Q: Here is the chemical problem. A binder has to cover a patch of greasy strand residues and, on the same face, satisfy several acidic side chains that would rather stay in water. The target is a DUF2147 domain-containing protein from unclassified Devosia, and the sequence may be one domain of it. What does the starting minibinder bring to the task?

Target sequence: MLKAIAWGLVTMLLSMVPEWAKAEEPALAGRWTSADRSSVIEIAGCADMAGALCATVLADKPAAGEPSLAGKLVGVNFAPIRGGWAGQILTGDGSALPATITLPNITQLDLKVCMMAVFCDEISYYRVGG
Starting binder sequence: NSSLEEKKRELERKLRMLIDFFLRMMYRQYRKISQQSGLGEEEARELALALMASSFAFRIFARIFRKLMRALEEVEAQQ

The predicted pose of the binder on its target:
């Protein structure tokens, strides 16, 4: 009798998973547009790696004569670091460029990409509501 | 002005380094195509350039290149 009651209490406590213990959707996840609205990227979980985020171009307005990147995976393996996320931008030649992402606020994403560690550019994207 | 001349030389060095980086990426793409496709040398070079020019990495390269070129033009305008 007492053992059955004790096991019932333990089972009940284990079934009560506090909402604060569950992982929330990453703040970086979602759709983001460039400042001139010429491209939209989607940031979501990587297909083959839990806990990492990947970036895909959903739509773009390429310059005349340039092919579209729509549907193309362009960023991989973004994982949390102090102050943001670190990952890579794909080059297409079998290599990748180191990149970092920060969110200065909930509606803005700053992507910093460096070539040879010293040639850096920062591109801002803005959250798309829906 | 020796300060402006130093800035000009540094910008020119950075431009040469950046161009060399892009050419190395294009050479790796060319070699990949040549080994996998059986295309002739000229055709493989043309395809490598086209693929690199349509990459996201090239869009970033172009932005950095334009920033450096504008900076060099500004220094030259002060001379």
């Amino acid at each position: 009798m007492l053992k059955a009651i004790a096991w019932g209490l333990v089972t009940m406590l284990l079934s009560m998973v506090p909402e604060w213990a569950k992982a929330e959707e990453p703040a970086l996840a979602g759709r983001w547009t460039s400042a001139d609205r010429s491209s939209v990227i989607e940031i979501a979980g990587c297909a083959d790696m839990a806990g990492a985020l990947c970036a895909t171009v959903l739509a773009d307005k390429p310059a005349a004569g340039e092919p579209s990147l729509a549907g193309k995976l362009v960023g991989v393996n973004f994982a949390p670091i102090r102050g943001g996320w670190a990952g890579q931008i794909l080059t297409g030649d079998g290599s990748a460029l180191p990149a970092t992402i920060t969110l200065p606020n909930i509606t803005q994403l700053d992507l910093k990409v460096c070539m040879m560690a010293v040639f850096c550019d920062e591109i801002s994207y803005y959250r798309v509501g829906g | 002005n020796s300060s402006l001349e130093e800035k000009k030389r540094e910008l020119e060095r950075k431009l040469r380094m950046l161009i060399d980086f892009f050419l190395r990426m294009m050479y790796r793409q060319y070699r990949k195509i040549s080994q996998q496709s059986g295309l002739g040398e000229e055709e493989a070079r043309e395809l490598a350039l086209a693929l690199m020019a349509s990459s996201f990495a090239f869009r970033i390269f172009a932005r950095i290149f334009r920033k450096l070129m504008r900076a060099l033009e500004e220094v030259e305008a002060q001379q």

A: It brings two helices. On the target, Leu97, Leu111, Val113, Met115 and Phe119 offer hydrophobic surface, while Asp60, Asp93 and Asp121 supply negative charge. The binder's helix 1 lays Met17, Leu18 and Phe21 over the greasy part and holds Arg28 against Asp93. Its helix 3 adds Phe56, Ile60 and Ile64, with Arg59 paired to Asp60 and both Arg63 and Lys67 paired to Asp121. Every structure and every binding effect discussed here is computed; none has been measured. This starting design is the first baseline.

Q: Take the double mutant Met17Leu/Arg28Lys, in helix 1. Met17 packs against the target's Met116 and Phe119, and Arg28 forms a salt bridge with Asp93. How would the pair change the interaction with the target?

A: It would weaken it, by prediction. The modelled complex has no trustworthy placement, so there are no new contacts to read. Both mutations are conservative, keeping a hydrophobe and a positive charge, so the contacts don't explain the loss or say which mutation matters. The baseline stays.

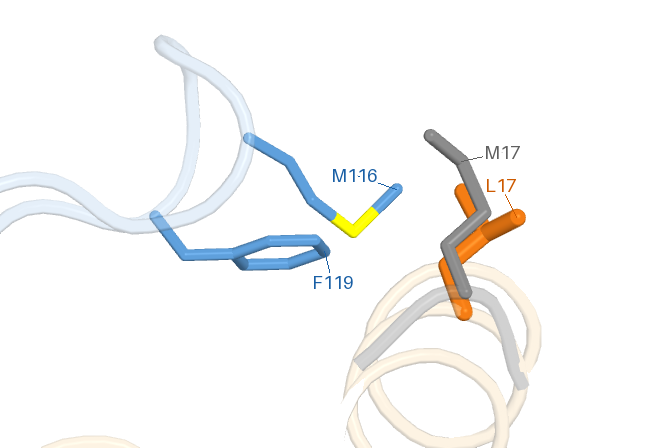
Close-up of Met17Leu beside the target's Met116 and Phe119, with the old side chain in gray, the new one in orange and the target's residues in blue. Each close-up shows one of several predicted models, with close polar atoms joined by dashes; the description keeps to bonds found in a majority of the models.

Q: Next, Ser54Ala, in the loop just before helix 3. Ser54 sits against the target's Pro67. Which direction does binding move?

A: Upward, and by a large predicted margin. Ala54 still rests on Pro67, and its backbone now hydrogen-bonds to the target's Lys72. Nearby, the binder's Arg59 gains a salt bridge with Glu66 and a hydrogen bond to the backbone of Pro67. A likely reason is that a small nonpolar side chain suits proline better than a hydroxyl does. This mutant becomes the baseline.

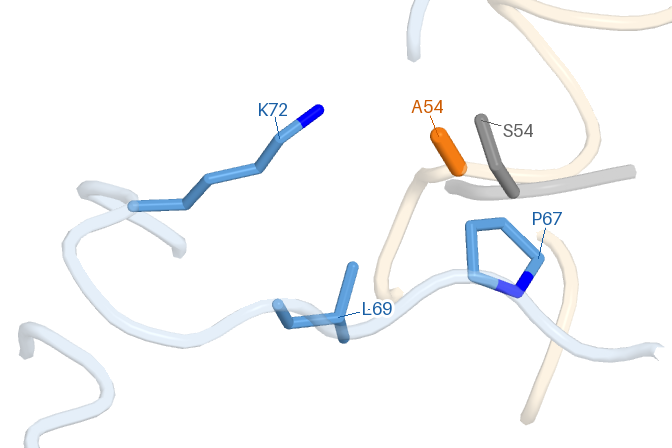
Close-up of Ser54Ala with the target's Pro67, Leu69 and Lys72.

Q: Now Arg24Leu, in helix 1. Arg24 only grazes the target's Met116. After this mutation, does the binder bind the target more or less avidly?

A: Apparently neither; predicted binding looks about the same. Leu24 makes no lasting contact with the target. The side chain here probably matters little because it had almost nothing to lose. The baseline is unchanged.

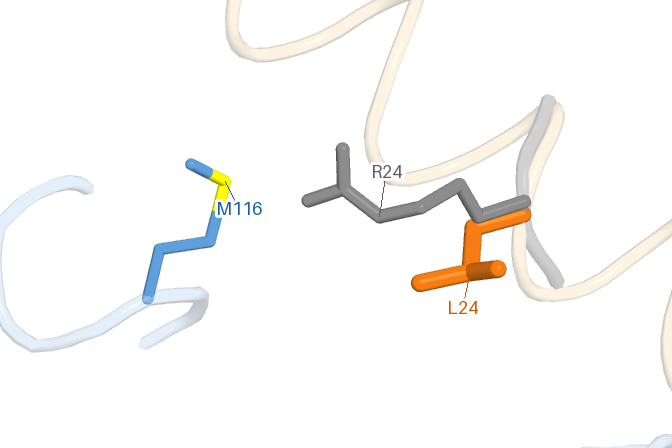
Close-up of Arg24Leu with the target's Met116.

Q: Consider the triple mutant Met25Ile/Gln29Arg/Lys32Gln, all along helix 1. Met25 packs on the target's Thr91 and Asp93. Gln29 packs on Asp93 and hydrogen-bonds to the backbone of Gly92. Lys32 just brushes Asp93 and Gly94. Any binding penalty?

A: None; it's a predicted bonus, of plain size. Ile25 and Arg29 keep the contacts of the residues they replace. Gln32 does more than Lys32 did: it packs on Asp93 and hydrogen-bonds to that residue's backbone. Elsewhere, the binder's Arg59 loses its salt bridge with Glu66. The new hydrogen bond may help, but the three mutations arrive together and none can claim the gain. This mutant is the new baseline.

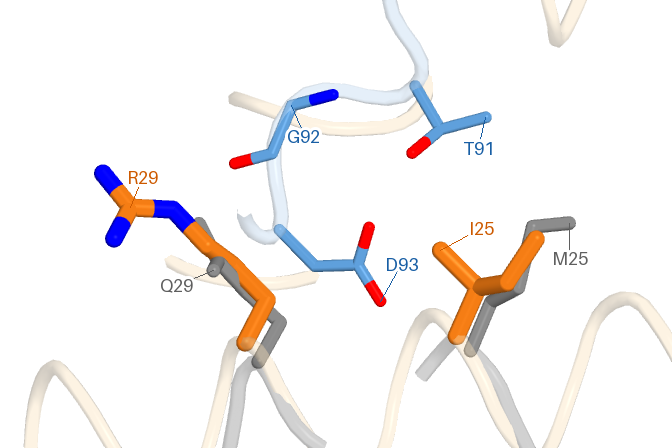
Close-up of Met25Ile and Gln29Arg with the target's Thr91, Gly92 and Asp93.

Q: What about Leu18Ala/Arg29Gln/Ala50Lys? Leu18 packs on the target's Phe119, Arg29 holds Asp93 and the backbone of Gly92, and Ala50, in helix 2, has no steady contact. How would this trio change the interaction?

A: It would weaken it severely, the model predicts, and no reliable interface remains to inspect. Gln29 already served in the earlier baseline, so the lost hydrophobic bulk at position 18 is a more likely culprit, though nothing here isolates it. The baseline stays.

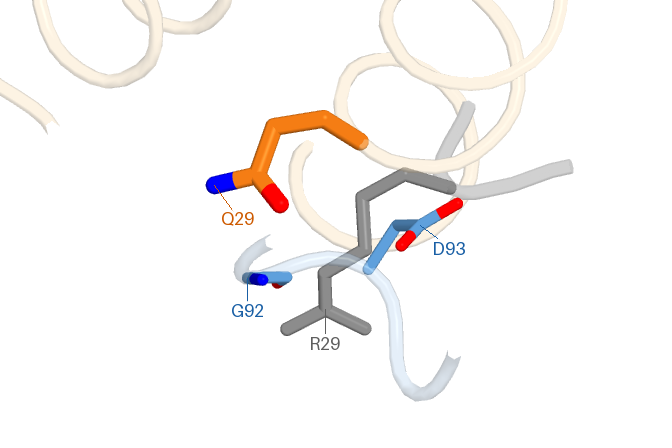
Close-up of Arg29Gln with the target's Gly92 and Asp93.

Q: Then Phe21Ile/Arg59Asn/Ile64Tyr. Phe21 covers the target's Leu97, Met115 and Met116. Arg59 pairs with Asp60 and packs on Leu69. Ile64 nestles against Phe119, Cys120 and Asp121. Which direction does binding move?

A: Downward, a long way, by prediction. The model can't place this mutant dependably, so its contacts are unknown. The trio gives up an aromatic ring, gives up a positive charge facing Asp60, and puts a larger, more polar side chain at position 64. Any of these could hurt, and the test can't rank them. The baseline holds.

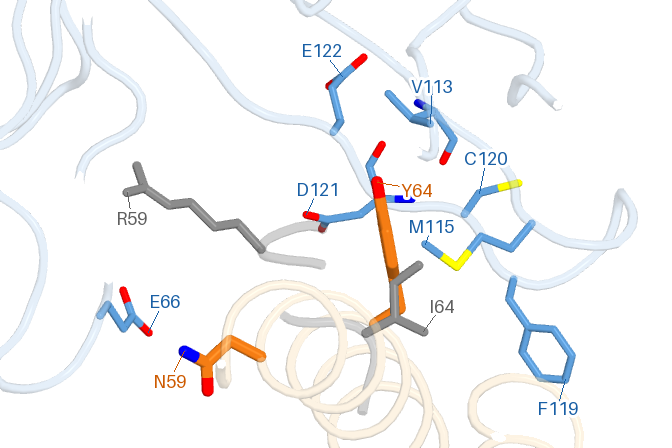
Close-up of Ile64Tyr and Arg59Asn, laid onto the earlier design's pose, with the target's Glu66, Val113, Met115, Phe119, Cys120, Asp121 and Glu122.

Q: Suppose helix 3 takes Arg59Leu/Arg63His. Arg59 has its salt bridge with the target's Asp60. Arg63 has one with Asp121, packs on Ile123 too, and hydrogen-bonds to the backbone of Glu122. Does the binder bind more or less avidly?

A: Far less avidly, it seems from the prediction, with no dependable pose. Leucine carries no charge and histidine is mostly neutral at ordinary pH, so the likely cost is lost attraction to two aspartates. How the damage divides between the positions is unknown. The baseline stays.

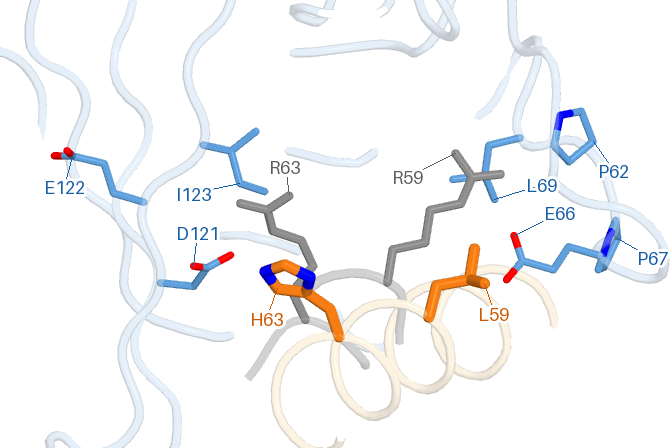
Close-up of Arg63His and Arg59Leu, laid onto the earlier design's pose, with the target's Pro62, Glu66, Pro67, Leu69, Asp121, Glu122 and Ile123.

Q: Here is a single mutation, Phe56Leu, at the start of helix 3. Phe56 packs on the target's Leu69, Val74, Ile89 and Leu111. Any binding penalty?

A: Yes, a plain predicted penalty. Leu56 keeps Val74 and Ile89 but loses Leu69 and Leu111. The binder's Gln32 stops packing on Asp93, and Ala54 loses its backbone hydrogen bond to Lys72. There are gains as well: Met52 reaches Gly92, Ala53 reaches Pro67, and Arg59 regains Glu66. They evidently don't compensate. Leucine is smaller than phenylalanine and probably fills this greasy pocket less well. The baseline stays.

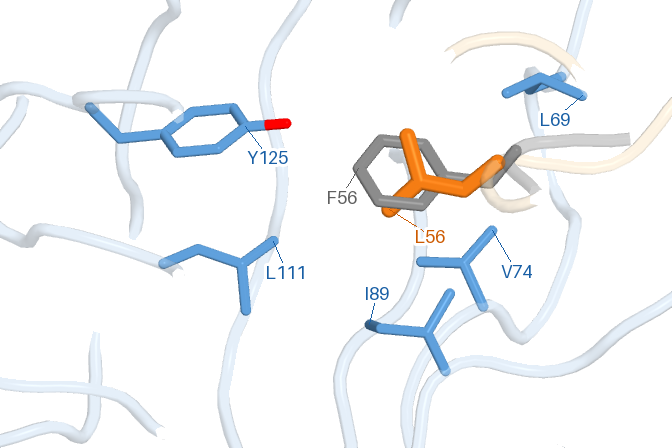
Close-up of Phe56Leu with the target's Leu69, Val74, Ile89, Leu111 and Tyr125.

Q: And if Phe56Leu comes with Phe22Asn, in helix 1? Phe22 has no steady contact with the target, while Phe56 has the four just named. How would the pair change the interaction?

A: It would weaken it drastically, by prediction, and the pose is no longer reliable. Phe56Leu alone costs less than this, so Phe22Asn appears to add harm. Since Phe22 doesn't touch the target, it may instead support the binder's own fold, where a polar asparagine would fit poorly. The baseline is unchanged.

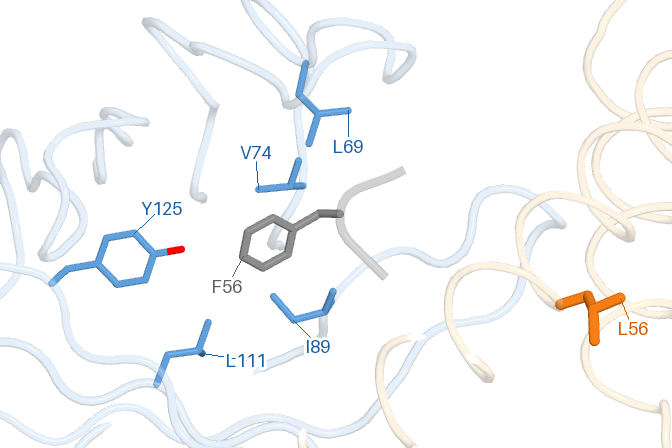
Close-up of Phe56Leu, laid onto the earlier design's pose, with the target's Leu69, Val74, Ile89, Leu111 and Tyr125.

Q: Try Ile60Ala, alone, in the middle of helix 3. Ile60 packs on the target's Val113 and Met115. Which direction does binding move?

A: Downward, and steeply, the model predicts. No pose can be trusted, so the new contacts can't be described. Here one mutation accounts for the whole effect. Alanine is much smaller than isoleucine, which likely leaves the hydrophobic strands poorly covered. The baseline stays.

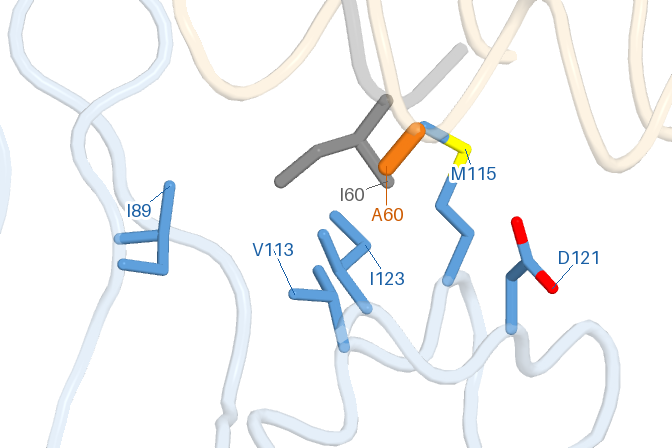
Close-up of Ile60Ala with the target's Ile89, Val113, Met115, Asp121 and Ile123.

Q: What if two acids go in, as Gln32Glu/Arg59Glu? Gln32 packs on the target's Asp93 and hydrogen-bonds to its backbone, and Arg59 pairs with Asp60. Does the binder bind more or less avidly?

A: Much less avidly, it seems, on the computed evidence, and the complex has no convincing arrangement. Each glutamate would bring negative charge towards an aspartate, so repulsion is the likely reason, though the two positions aren't separated. The baseline remains.

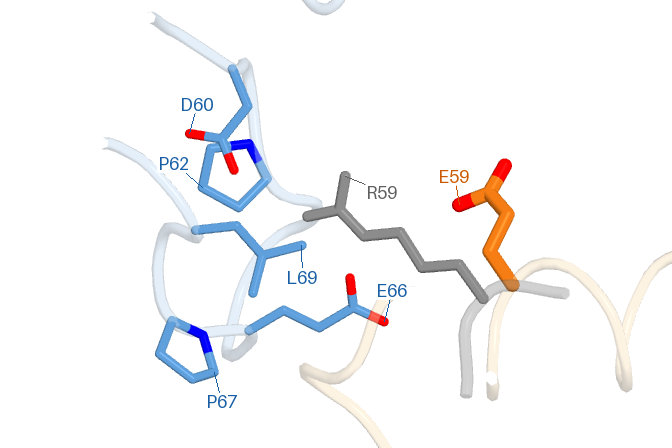
Close-up of Arg59Glu with the target's Asp60, Pro62, Glu66, Pro67 and Leu69.

Q: Now Arg28Asn/Ala53Lys/Lys67Arg, one mutation in each helix. Arg28 and Lys67 hold salt bridges with the target's Asp93 and Asp121 respectively, and Ala53 merely skims Pro67. Any binding penalty?

A: None; it's a bonus, predicted to be of plain size. Asn28 trades the salt bridge for a hydrogen bond to Asp93 and still packs there. Lys53 touches Pro67 as lightly as alanine did. Arg67 keeps its salt bridge with Asp121 and adds a hydrogen bond to the backbone of Cys120. That extra bond may contribute, but the credit belongs to the trio. This mutant becomes the baseline.

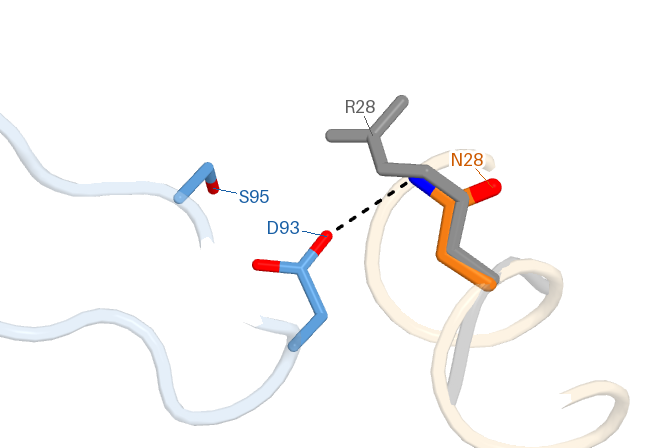
Close-up of Arg28Asn with the target's Asp93 and Ser95.

Q: Return to position 32 with Gln32Arg alone. Gln32 packs on the target's Asp93 and hydrogen-bonds to its backbone. How would a positive charge change the interaction?

A: It would weaken it, by a plain predicted step. Arg32 still packs on Asp93 but loses the hydrogen bond, while the binder's Arg29 newly packs on Gly92. The lost bond is the likely reason, and adding charge near an aspartate evidently doesn't make up for it. The baseline stays.

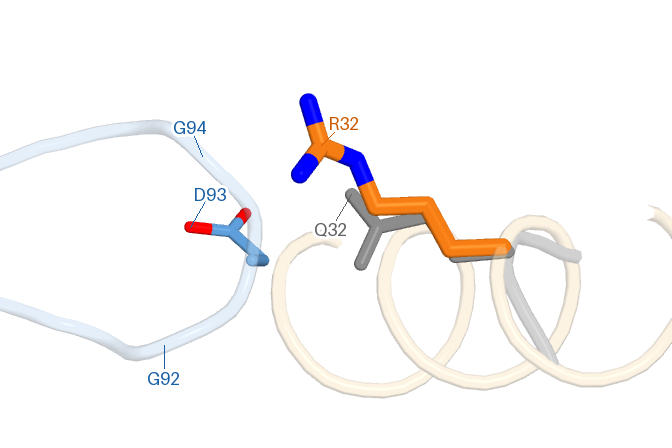
Close-up of Gln32Arg with the target's Gly92, Asp93 and Gly94.

Q: Consider Arg29Tyr/Phe61Gln/Arg63Pro. Arg29 packs on the target's Asp93 and hydrogen-bonds to Gly92's backbone, Phe61 packs on Met115, and Arg63 has its salt bridge with Asp121. Which direction does binding move?

A: Downward, very far, according to the prediction, and no usable pose survives. Proline disfavors a helix interior, so Arg63Pro may disrupt helix 3 as well as remove a charge. The other two mutations could also contribute. The baseline is unchanged.

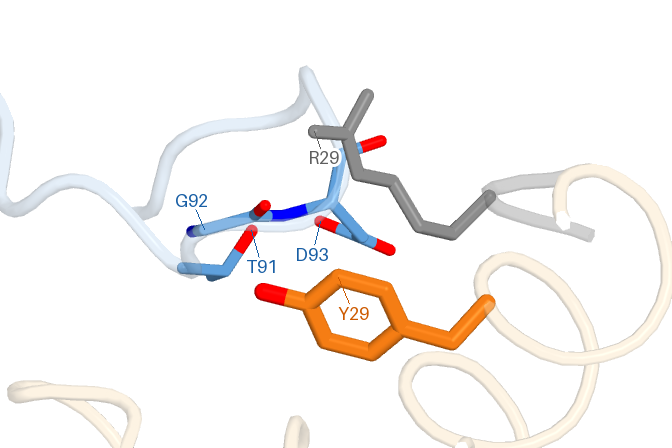
Close-up of Arg29Tyr with the target's Thr91, Gly92 and Asp93.

Q: Next, Lys14Ile/Ile64Asn. Lys14, near the start of helix 1, packs on the target's Phe119. Ile64 packs on Phe119, Cys120 and Asp121. Does the binder bind more or less avidly?

A: Far less avidly, it seems from the model, which can't settle the binder on the site. Asparagine is polar and poorly suited to replace isoleucine against Phe119, a plausible cause that the pairing leaves unproven. The baseline stays.

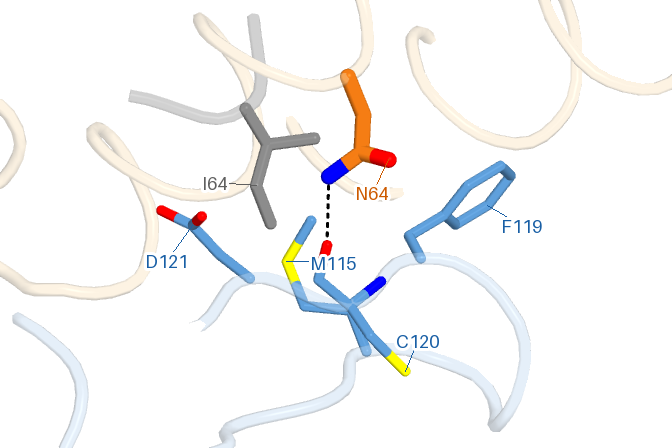
Close-up of Ile64Asn with the target's Met115, Phe119, Cys120 and Asp121.

Q: And Phe21Val/Gln32Arg/Ala57Leu? Phe21 covers the target's Leu97, Met115 and Met116, Gln32 holds Asp93, and Ala57 packs on Thr91. Any binding penalty?

A: Yes, a heavy one is predicted, with the interface left undefined. Gln32Arg alone costs less, so the others probably add to the loss. Valine is smaller than phenylalanine, and leucine is bulkier than alanine, so poor fit at either position is possible. The baseline holds.

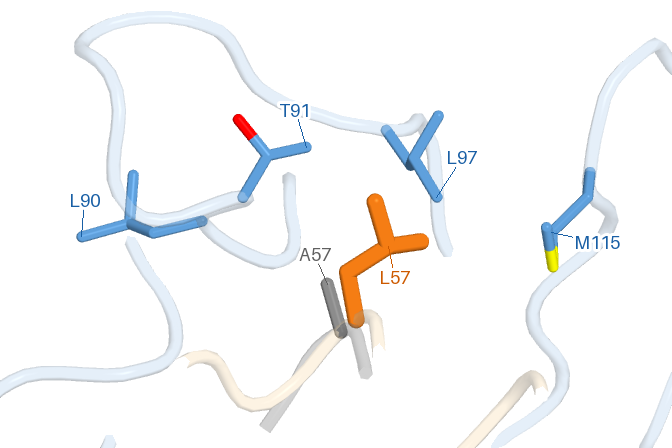
Close-up of Ala57Leu with the target's Leu90, Thr91, Leu97 and Met115.

Q: Take Lys14Ser/Ser55Thr. Lys14 packs on the target's Phe119, and Ser55, in the loop before helix 3, lightly touches Leu69 and Thr91. How would the pair change the interaction?

A: It would strengthen it, by a plain predicted margin. Yet Ser14 still packs on Phe119, and Thr55 makes the same light touches as serine. The contacts don't explain the gain, and the pair can't be split. This mutant becomes the baseline.

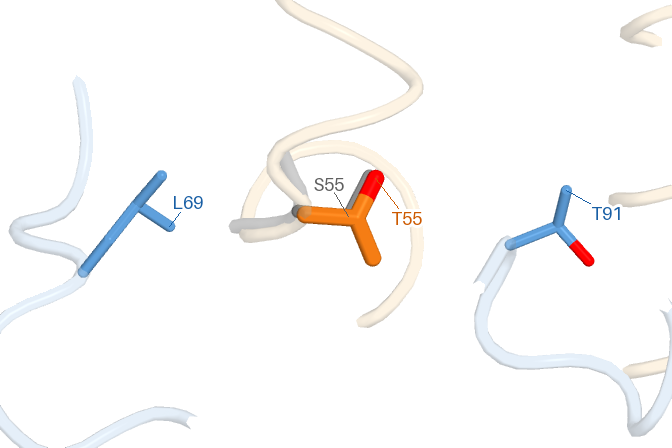
Close-up of Ser55Thr with the target's Leu69 and Thr91.

Q: Now Leu18Gln/Thr55Val. Leu18 packs on the target's Met116 and Phe119, and Thr55 has only its faint contacts with Leu69 and Thr91. Which direction does binding move?

A: Downward, by a large predicted margin, and the pose can't be relied on. Glutamine is polar where leucine met a hydrophobic surface, which is the likelier problem, though Thr55Val isn't tested separately. The baseline stays.

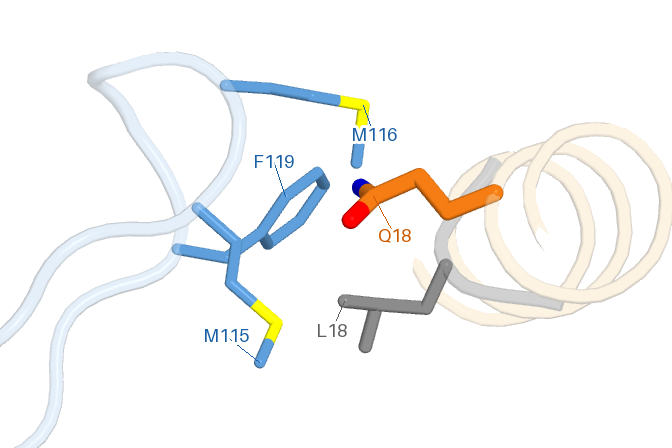
Close-up of Leu18Gln, laid onto the earlier design's pose, with the target's Met115, Met116 and Phe119.

Q: Which design stands at the end, and how does it compare with the start?

A: The Lys14Ser/Ser55Thr mutant, which also carries every mutation adopted before it. It is predicted to bind far better than the starting design, with a confidently modelled interface.

Final binder sequence: NSSLEEKKRELERSLRMLIDFFLRIMYNRYRQISQQSGLGEEEARELALALMKATFAFRIFARIFRRLMRALEEVEAQQ

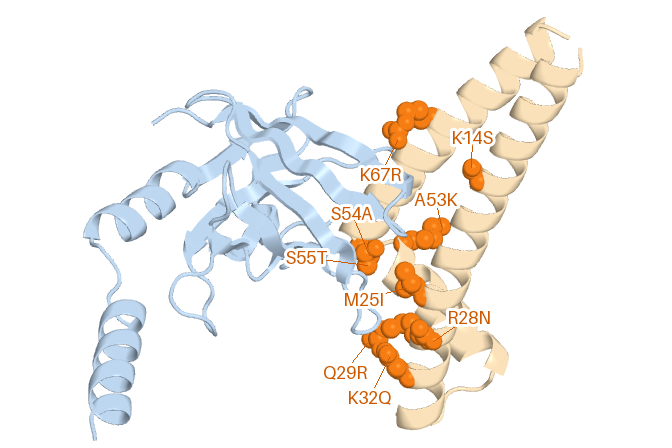
The whole final complex, with the target in pale blue, the binder in pale orange, and the side chains that differ from the start as orange spheres.

Q: So what does this target want from a binder?

A: The predictions favor a hydrophobic core with well-chosen polar contacts around it. The clearest evidence comes from single mutations. Position 56 wants phenylalanine against Leu69, Val74, Ile89 and Leu111, since leucine does worse. Position 60 wants isoleucine against Val113 and Met115, since alanine fails badly. Position 54 favors alanine over serine beside Pro67, and position 32 favors glutamine over arginine at Asp93.

Other lessons are less certain, because the mutations came in groups. Leu18, Phe21 and Ile64 look worth keeping as hydrophobes of their present size, as every replacement tried there sits in a failing group. Arg59 and Arg63 look worth keeping for Asp60 and Asp121: no neutral or acidic substitute at 59 succeeds, nor does histidine or proline at 63. Arginine at 67 and asparagine at 28 both belong to a favorable trio. Asparagine's place there suggests that Asp93 doesn't strictly need a salt bridge from position 28.

The things to avoid, then, are shrinking the greasy side chains, placing polar groups against Phe119, bringing acids towards the aspartates, and putting proline inside helix 3. Position 24 seems free to vary, at least between arginine and leucine. Position 22 calls for caution even though it doesn't touch the target.